Biochemist: The target is a DUF1579 domain-containing protein from Acidobacteriota: MKIQLIVANMLLAALTVQAGGPKVERSNDAAAFARLKTLVGEWEADTRMGKAHLSYELIAGGTALVEKESTEKMPAMLTVYHLDGQRLLLTHYCMAGNQPRMQARAFNTESGELEFQFLDATNLANPGAGHMQSAKFRFVDNDHLATEWEFYENSQRKMTETAQYTRVR

The starting nanobody, numbered sequentially, is: EVQLVESGGGLVQPGGSLRLSCAASGRTSIIFVMGWFRQAPGQEREFVALIVIASGYADYSDSAKGRFTISRDNAKNTVYLQMNSLKPEDTGVYFCAAFGGHLLFNAYWGQGTQVTVSS

Predicted complex (target, then binder):
Amino acid sequence: MKIQLIVANMLLAALTVQAGGPKVERSNDAAAFARLKTLVGEWEADTRMGKAHLSYELIAGGTALVEKESTEKMPAMLTVYHLDGQRLLLTHYCMAGNQPRMQARAFNTESGELEFQFLDATNLANPGAGHMQSAKFRFVDNDHLATEWEFYENSQRKMTETAQYTRVR
Amino acid sequence: EVQLVESGGGLVQPGGSLRLSCAASGRTSIIFVMGWFRQAPGQEREFVALIVIASGYADYSDSAKGRFTISRDNAKNTVYLQMNSLKPEDTGVYFCAAFGGHLLFNAYWGQGTQVTVSS
């Protein structure tokens, strides 16, 4: 009977969830975090304020990646990346005075494009207050990284910052 | 767009004081840091002071430390540079600057205000 085949397929899906513990859906996010970990080292870009530096370091036994963002004349900022189950998250410690969290939305392994979108933030004075809304990465090759960060206020994009980094270590 | 308008420059004797102002207008929510740079004729533009708008954290060049104070009035979108114990070496055009972005790549500059310290 064709009905028994349909029921068997639904039971097989239920069995895979129960039999191996919750089947954690393998996501592009684990691959994205693995790709981010290849950034460990030191990177530079030219700015109007001099050279900007990114450094990437694994902490907490390799479960978190720390990005330190600095220029010669400006105070530093920090971004931390980690997996929460199947979700790749970042927290950015921003010069705007708040700490947006973002989740990876898309990772295209062919183009090397990784996109993060806003989840929430601490120290957001009101829901419309200005904050970083998105971060995009393009892994051009092992030694070249392009980034784009967008800042929103009142649900409107107010600023886009793009940068091109070259590995120095 | 962000626009920056400086004021408060002028001629002052050595040991004197000046207070510079820089009013920001336009898309001021994208400004994370404001500061002052100066340029003497034939020299590169040099850092003087900065202030982080959200926190009030301030930093100074070695030549400014102890003599200059940067402050902010966020309600007016304005920063100030109080310059005391002025020296002839402080002579130059003082530019207000504003910075925003993940690595502060978005930079905006005023037209500058002249400061002259001489007898």
């Amino acid at each position: 009977m064709k009905i028994q085949l349909i029921v068997a397929n639904m039971l097989l899906a239920a069995l895979t969830v129960q039999a191996g513990g919750p089947k954690v859906e393998r996501s592009n996010d684990a691959a994205a975090f693995a790709r981010l970990k290849t950034l460990v080292g030191e990177w530079e870009a030219d700015t109007r304020m001099g050279k900007a530096h990114l450094s990437y370091e694994l902490i907490a036994g390799g479960t978190a990646l720390v990005e330190k963002e600095s220029t010669e004349k400006m105070p530093a900022m920090l971004t931390v990346y980690h997996l929460d189950g199947q979700r790749l998250l970042l927290t950015h410690y921003c010069m705007a005075g708040n700490q947006p969290r973002m989740q990876a939305r898309a990772f295209n392994t062919e183009s090397g494009e990784l996109e993060f979108q806003f989840l929430d933030a601490t120290n957001l004075a009101n829901p419309g207050a200005g904050h970083m809304q998105s971060a995009k990465f393009r892994f051009v090759d092992n030694d070249h990284l392009a980034t784009e960060w967008e800042f929103y206020e009142n649900s409107q994009r107010k600023m886009t910052e793009t940068a091109q980094y070259t590995r120095v270590r | 767009e962000v626009q920056l308008v400086e004021s408060g420059g002028g001629l002052v004797q050595p040991g004197g004081s000046l207070r510079l102002s820089c009013a920001a207008s336009g898309r001021t929510s994208i400004i994370f840091v404001m500061g002052w740079f100066r340029q003497a004729p034939g020299q590169e533009r040099e850092f003087v002071a900065l202030i982080v708008i959200a926190s009030g954290y301030a930093d100074y060049s070695d030549s400014a430390k102890g003599r200059f104070t940067i402050s902010r009035d966020n309600a007016k979108n304005t920063v100030y540079l109080q310059m005391n114990s002025l020296k002839p070496e402080d002579t130059g055009v003082y530019f207000c600057a504003a910075f925003g972005g993940h690595l502060l790549f978005n930079a905006y500059w005023g037209q500058g205000t002249q400061v002259t310290v001489s007898s």

Structural biologist: Every structure and outcome here is a computational prediction, with no laboratory measurement behind it.

Biochemist: What does I30N do in the binder's CDR1?

Structural biologist: It scores below the start. Isoleucine rests against target K158 and M159, whereas asparagine keeps only M159. A polar amide probably suits their nonpolar stretches less well.

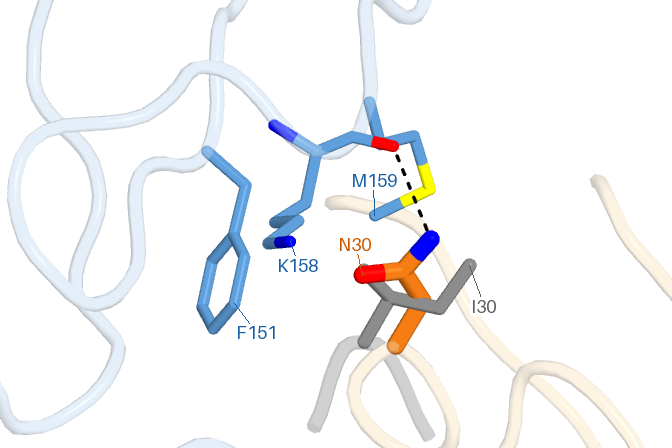
I30N near target K158 and M159, with the old side chain gray, the new orange and target residues blue. Each close-up shows one of several predicted models, with close polar atoms joined by dashes; some don't hold up in repeat predictions, and the text doesn't count them.

Biochemist: And I30V with F32M?

Structural biologist: The pair is predicted to be helpful and becomes the incumbent. Valine keeps target K158 and M159 and adds F151. Methionine holds target C94, M95, A96 and F151, giving up M132 and M159. Neither substitution can be credited alone.

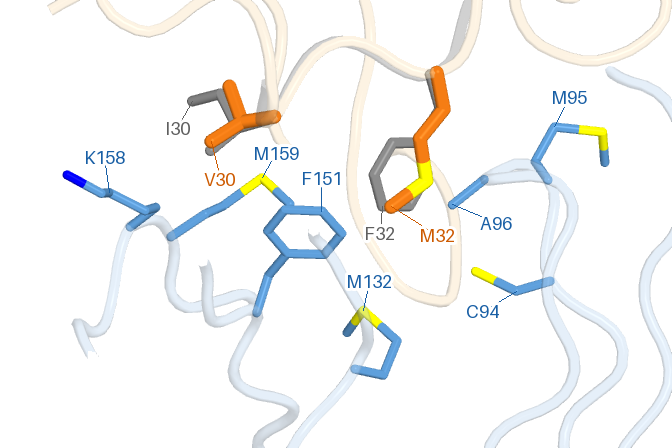
I30V and F32M beside target M95, F151 and M159.

Biochemist: What about L103R and A107Q in CDR3?

Structural biologist: They score level with the incumbent, which stays. Arginine retains target L54 and E69 but loses Y165, while glutamine picks up M49. Arginine's hydrocarbon stem may partly stand in for leucine.

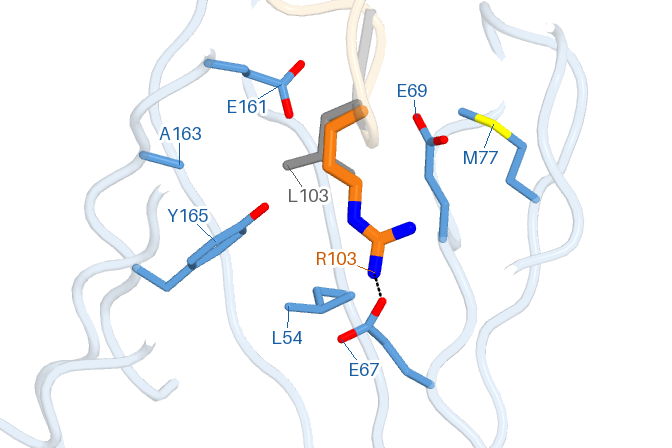
L103R among target L54, E69 and Y165.

Biochemist: How does L50Q fare in CDR2?

Structural biologist: It is predicted to diminish binding. Leucine lies against the target's M74 and P75; glutamine trades both for a hydrogen bond to the K73 backbone. That target loop seems to prefer a hydrophobic partner.

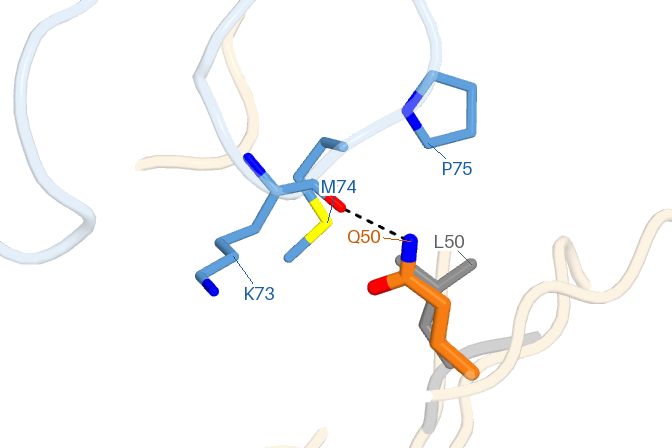
L50Q beside target K73, M74 and P75.

Biochemist: Back in CDR1, what of R27Y with S29I?

Structural biologist: This step scores below the incumbent. Tyrosine loses arginine's hydrogen bond to the target's K158 backbone. Isoleucine still touches target E153 but lacks serine's hydroxyl to bond with it. Either loss could matter.

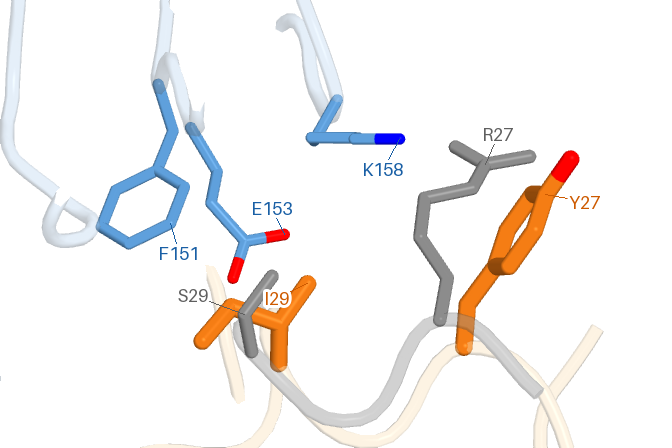
R27Y and S29I near target E153 and K158.

Biochemist: What happens with H102Y in CDR3?

Structural biologist: It is predicted to boost binding and is kept. Like histidine, tyrosine hydrogen-bonds to target E67 and E69 and nestles against H92 and W149, but it exchanges a bond to W149 for one to T79. Its hydroxyl may reach these polar strand residues more comfortably.

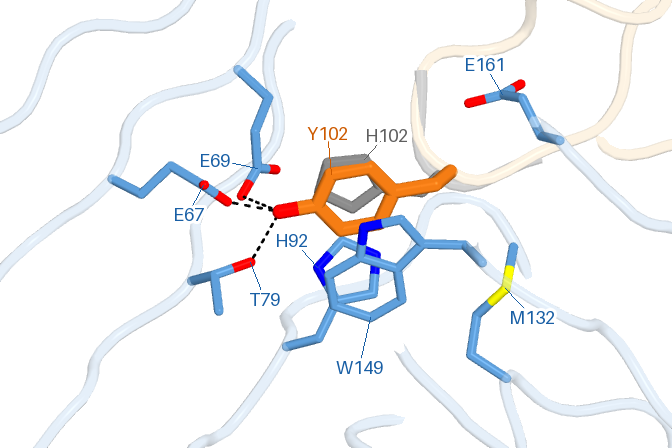
H102Y among target E67, E69, T79 and W149.

Biochemist: And L103M with F105L, in the same loop?

Structural biologist: Together they score above the incumbent and replace it. Methionine keeps target L54 and E69, swapping Y165 for A52. Leucine keeps target T47 and E161, swapping A52 and A163 for M49 and T71. The two may share this surface better, though their effects cannot be separated.

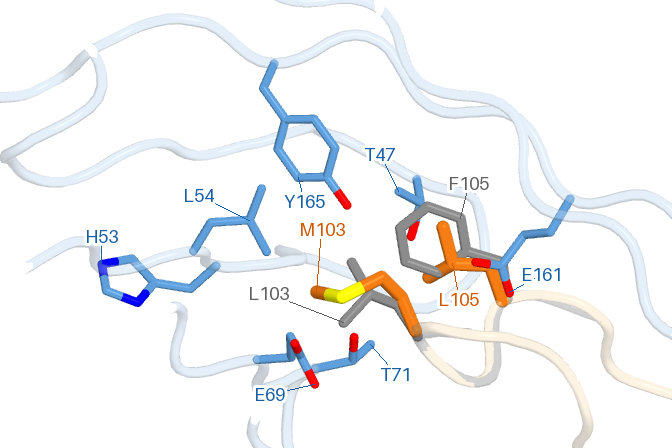
L103M and F105L near target T47, L54, E69 and T71.

Biochemist: What do R27Q and L104M do?

Structural biologist: They are predicted to be harmless, but are not adopted. Glutamine only grazes target K158, suggesting that arginine's hydrogen bond is dispensable. In CDR3, methionine covers target M74, M77 and M95 as leucine does, although its backbone bond to E161 goes.

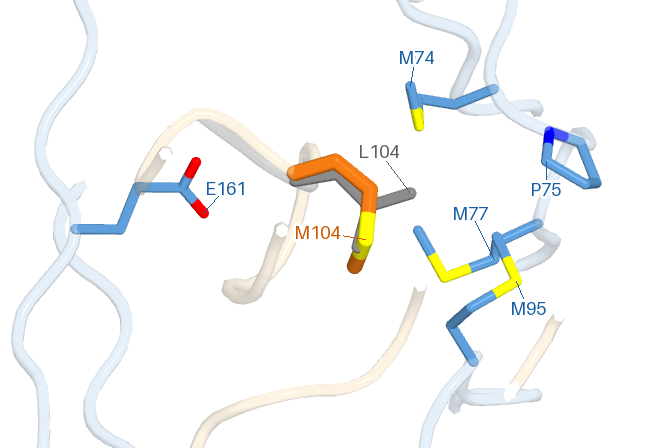
L104M beside target M74, M77 and M95.

Biochemist: How about M32I with Y102N?

Structural biologist: That scores far below the incumbent. Isoleucine loses target C94 and F151. Asparagine bonds to target H92 instead of E67, E69 and T79, probably being too short to reach them. Both substitutions may contribute.

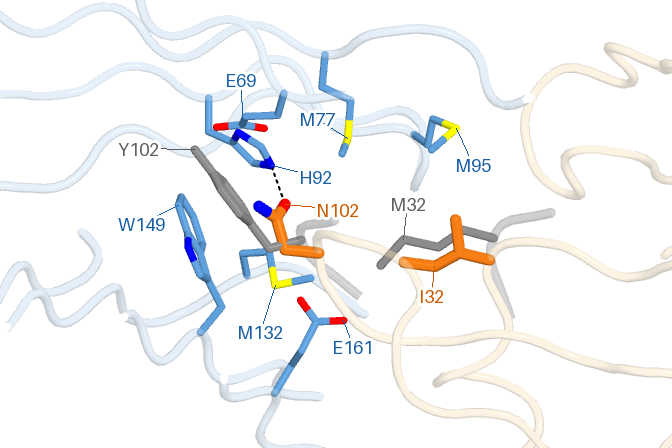
M32I and Y102N near target E69, H92 and M95.

Biochemist: And G101K with M103R in CDR3?

Structural biologist: They are predicted to be very harmful. No reliable arrangement of the complex emerges, so contacts cannot explain it. Glycine sits just within reach of target M77, M159 and E161. Since an earlier step tolerates arginine at 103, I suspect lysine lacks room.

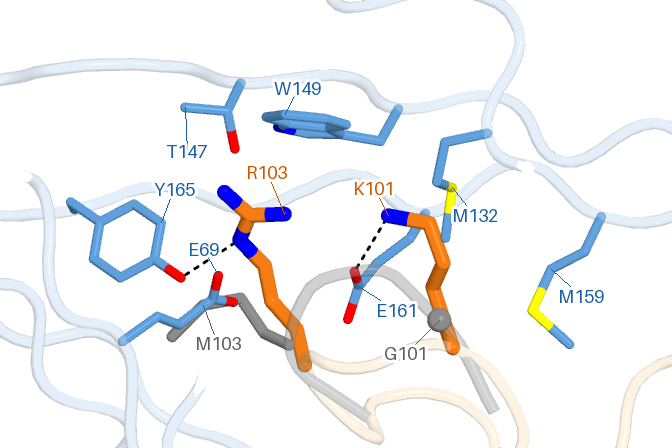
G101K and M103R with target E69, M159 and E161.

Biochemist: What does Y102K do alone?

Structural biologist: It scores about even, so tyrosine stays. Lysine forms salt bridges with target E67 and E69 in place of tyrosine's hydrogen bonds, and still lies along H92 and W149. A positive charge appears to be another way to satisfy this acidic pair.

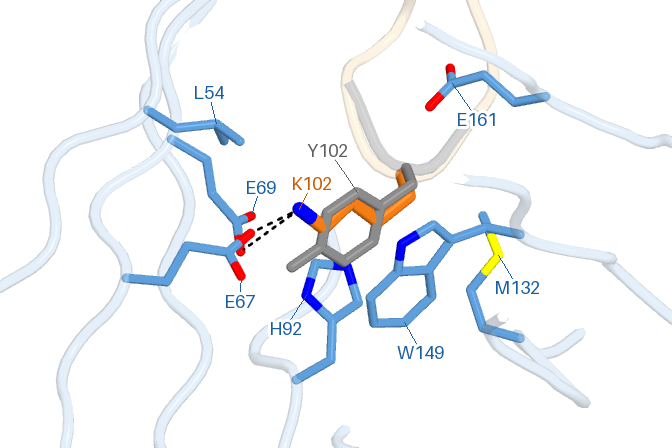
Y102K among target E67, E69, H92 and W149.

Biochemist: What about G100L with Y102W, both in CDR3?

Structural biologist: Predicted binding diminishes sharply. Leucine leans on target M159, which glycine only brushes. Tryptophan keeps target H92 and W149 but loses the bonds to E67, E69 and T79. Those losses, or bulk at either position, could be responsible.

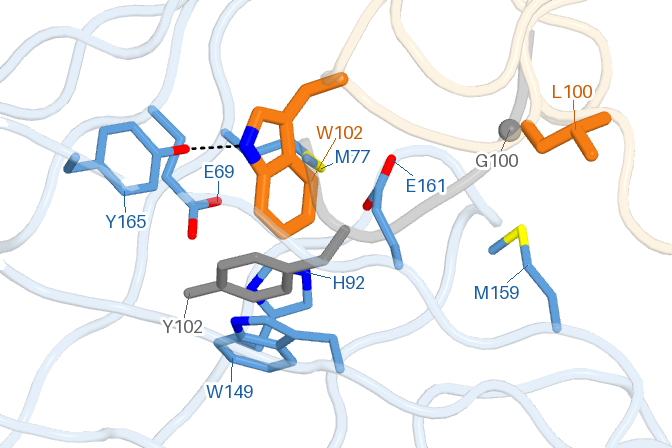
G100L and Y102W near target H92, W149 and M159, with the old binder laid onto the new pose.

Biochemist: And V30T in CDR1?

Structural biologist: It is predicted to be harmless, and valine remains. Threonine keeps target K158 and M159 and adds F151. It branches like valine and isoleucine, which may explain why it is tolerated where asparagine is not.

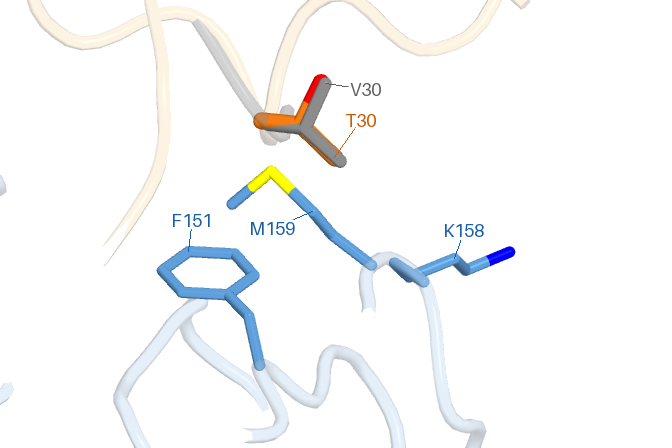
V30T beside target F151, K158 and M159.

Biochemist: How does M32I fare with G101R?

Structural biologist: The pair scores far below the incumbent. The binder cannot be placed confidently, leaving no new contacts to compare. Crowding at 101 is plausible, but isoleucine could also disturb methionine's fit around target C94 and F151.

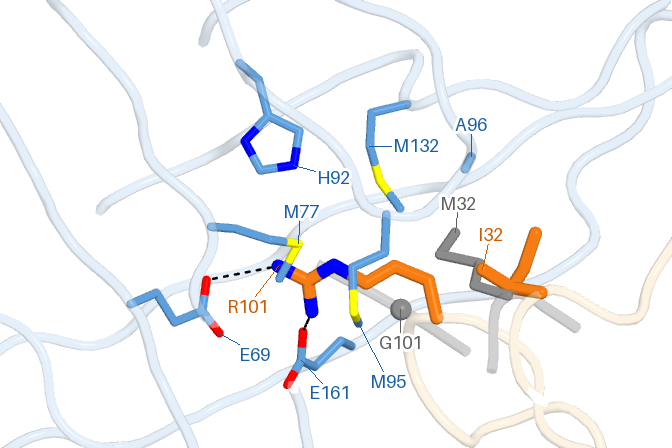
M32I and G101R with target M77, M95 and E161.

Biochemist: And G101L with L105I?

Structural biologist: This step is predicted to diminish binding greatly. Leucine at 101 gains contact with target M77, C94, M132 and E161, yet binder Y102 loses its bonds to target E67 and E69. Isoleucine lets go of target T47, M49 and T71. Filling the space beside glycine may displace the loop, though neither substitution is tried alone.

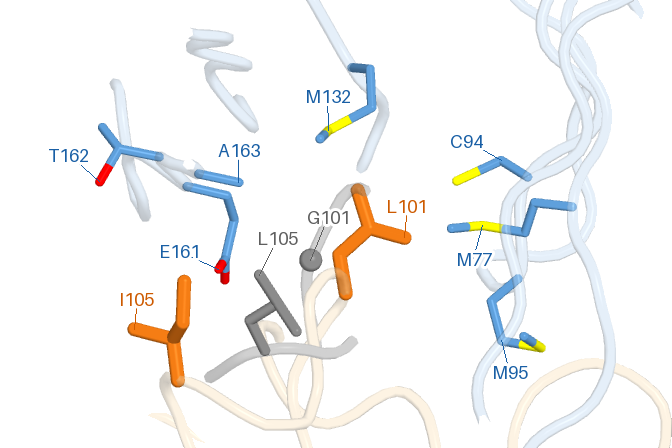
G101L and L105I near target M77, C94, M132 and E161.

Biochemist: What of R27T with L50M?

Structural biologist: They score on a par with the incumbent, which stands. Threonine touches target K158 without arginine's hydrogen bond. Methionine keeps target P75 but loses M74, which binder V33 now meets. Staying hydrophobic at 50 may be enough.

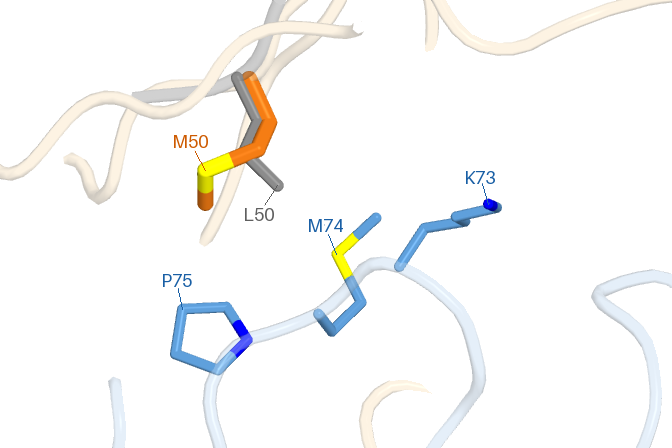
L50M beside target M74 and P75.

Biochemist: Which design is best overall?

Structural biologist: The one carrying I30V, F32M, H102Y, L103M and F105L scores far above the start, with a confidently predicted interface: EVQLVESGGGLVQPGGSLRLSCAASGRTSVIMVMGWFRQAPGQEREFVALIVIASGYADYSDSAKGRFTISRDNAKNTVYLQMNSLKPEDTGVYFCAAFGGYMLLNAYWGQGTQVTVSS

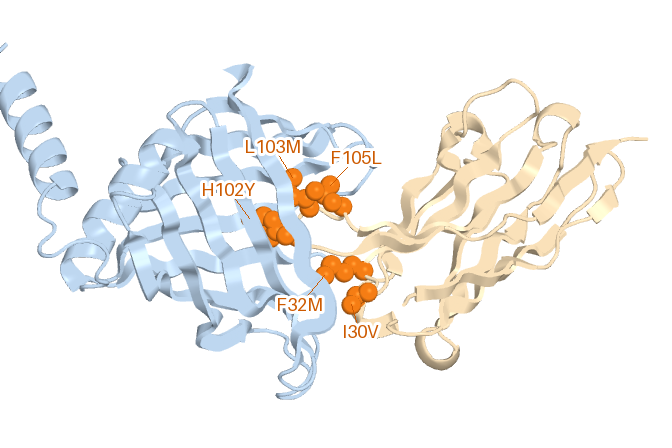
The final complex, target pale blue and binder pale orange, with changed side chains as orange spheres.

Biochemist: So what does this target want from a binder?

Structural biologist: The predictions favor a CDR3 whose backbone, from 102 to 105, hydrogen-bonds to target E161. At 102 they favor a long side chain that engages target E67 and E69, either tyrosine or lysine. Beside it, binder M103, L104 and L105 supply hydrophobic contact around target L54, M77 and M49 respectively.

Elsewhere they favor valine or threonine at 30 against target K158 and M159, methionine at 32 against M95 and F151, and leucine or methionine at 50 against P75. Binder S29 may be worth keeping for its bond to target E153, while 27 looks more forgiving.

They disfavor asparagine at 30, glutamine at 50, and combinations that cut 102 off from the acidic pair. Binder G100 and G101 seem best left alone: every design replacing either scores far lower, although each also carries a second substitution.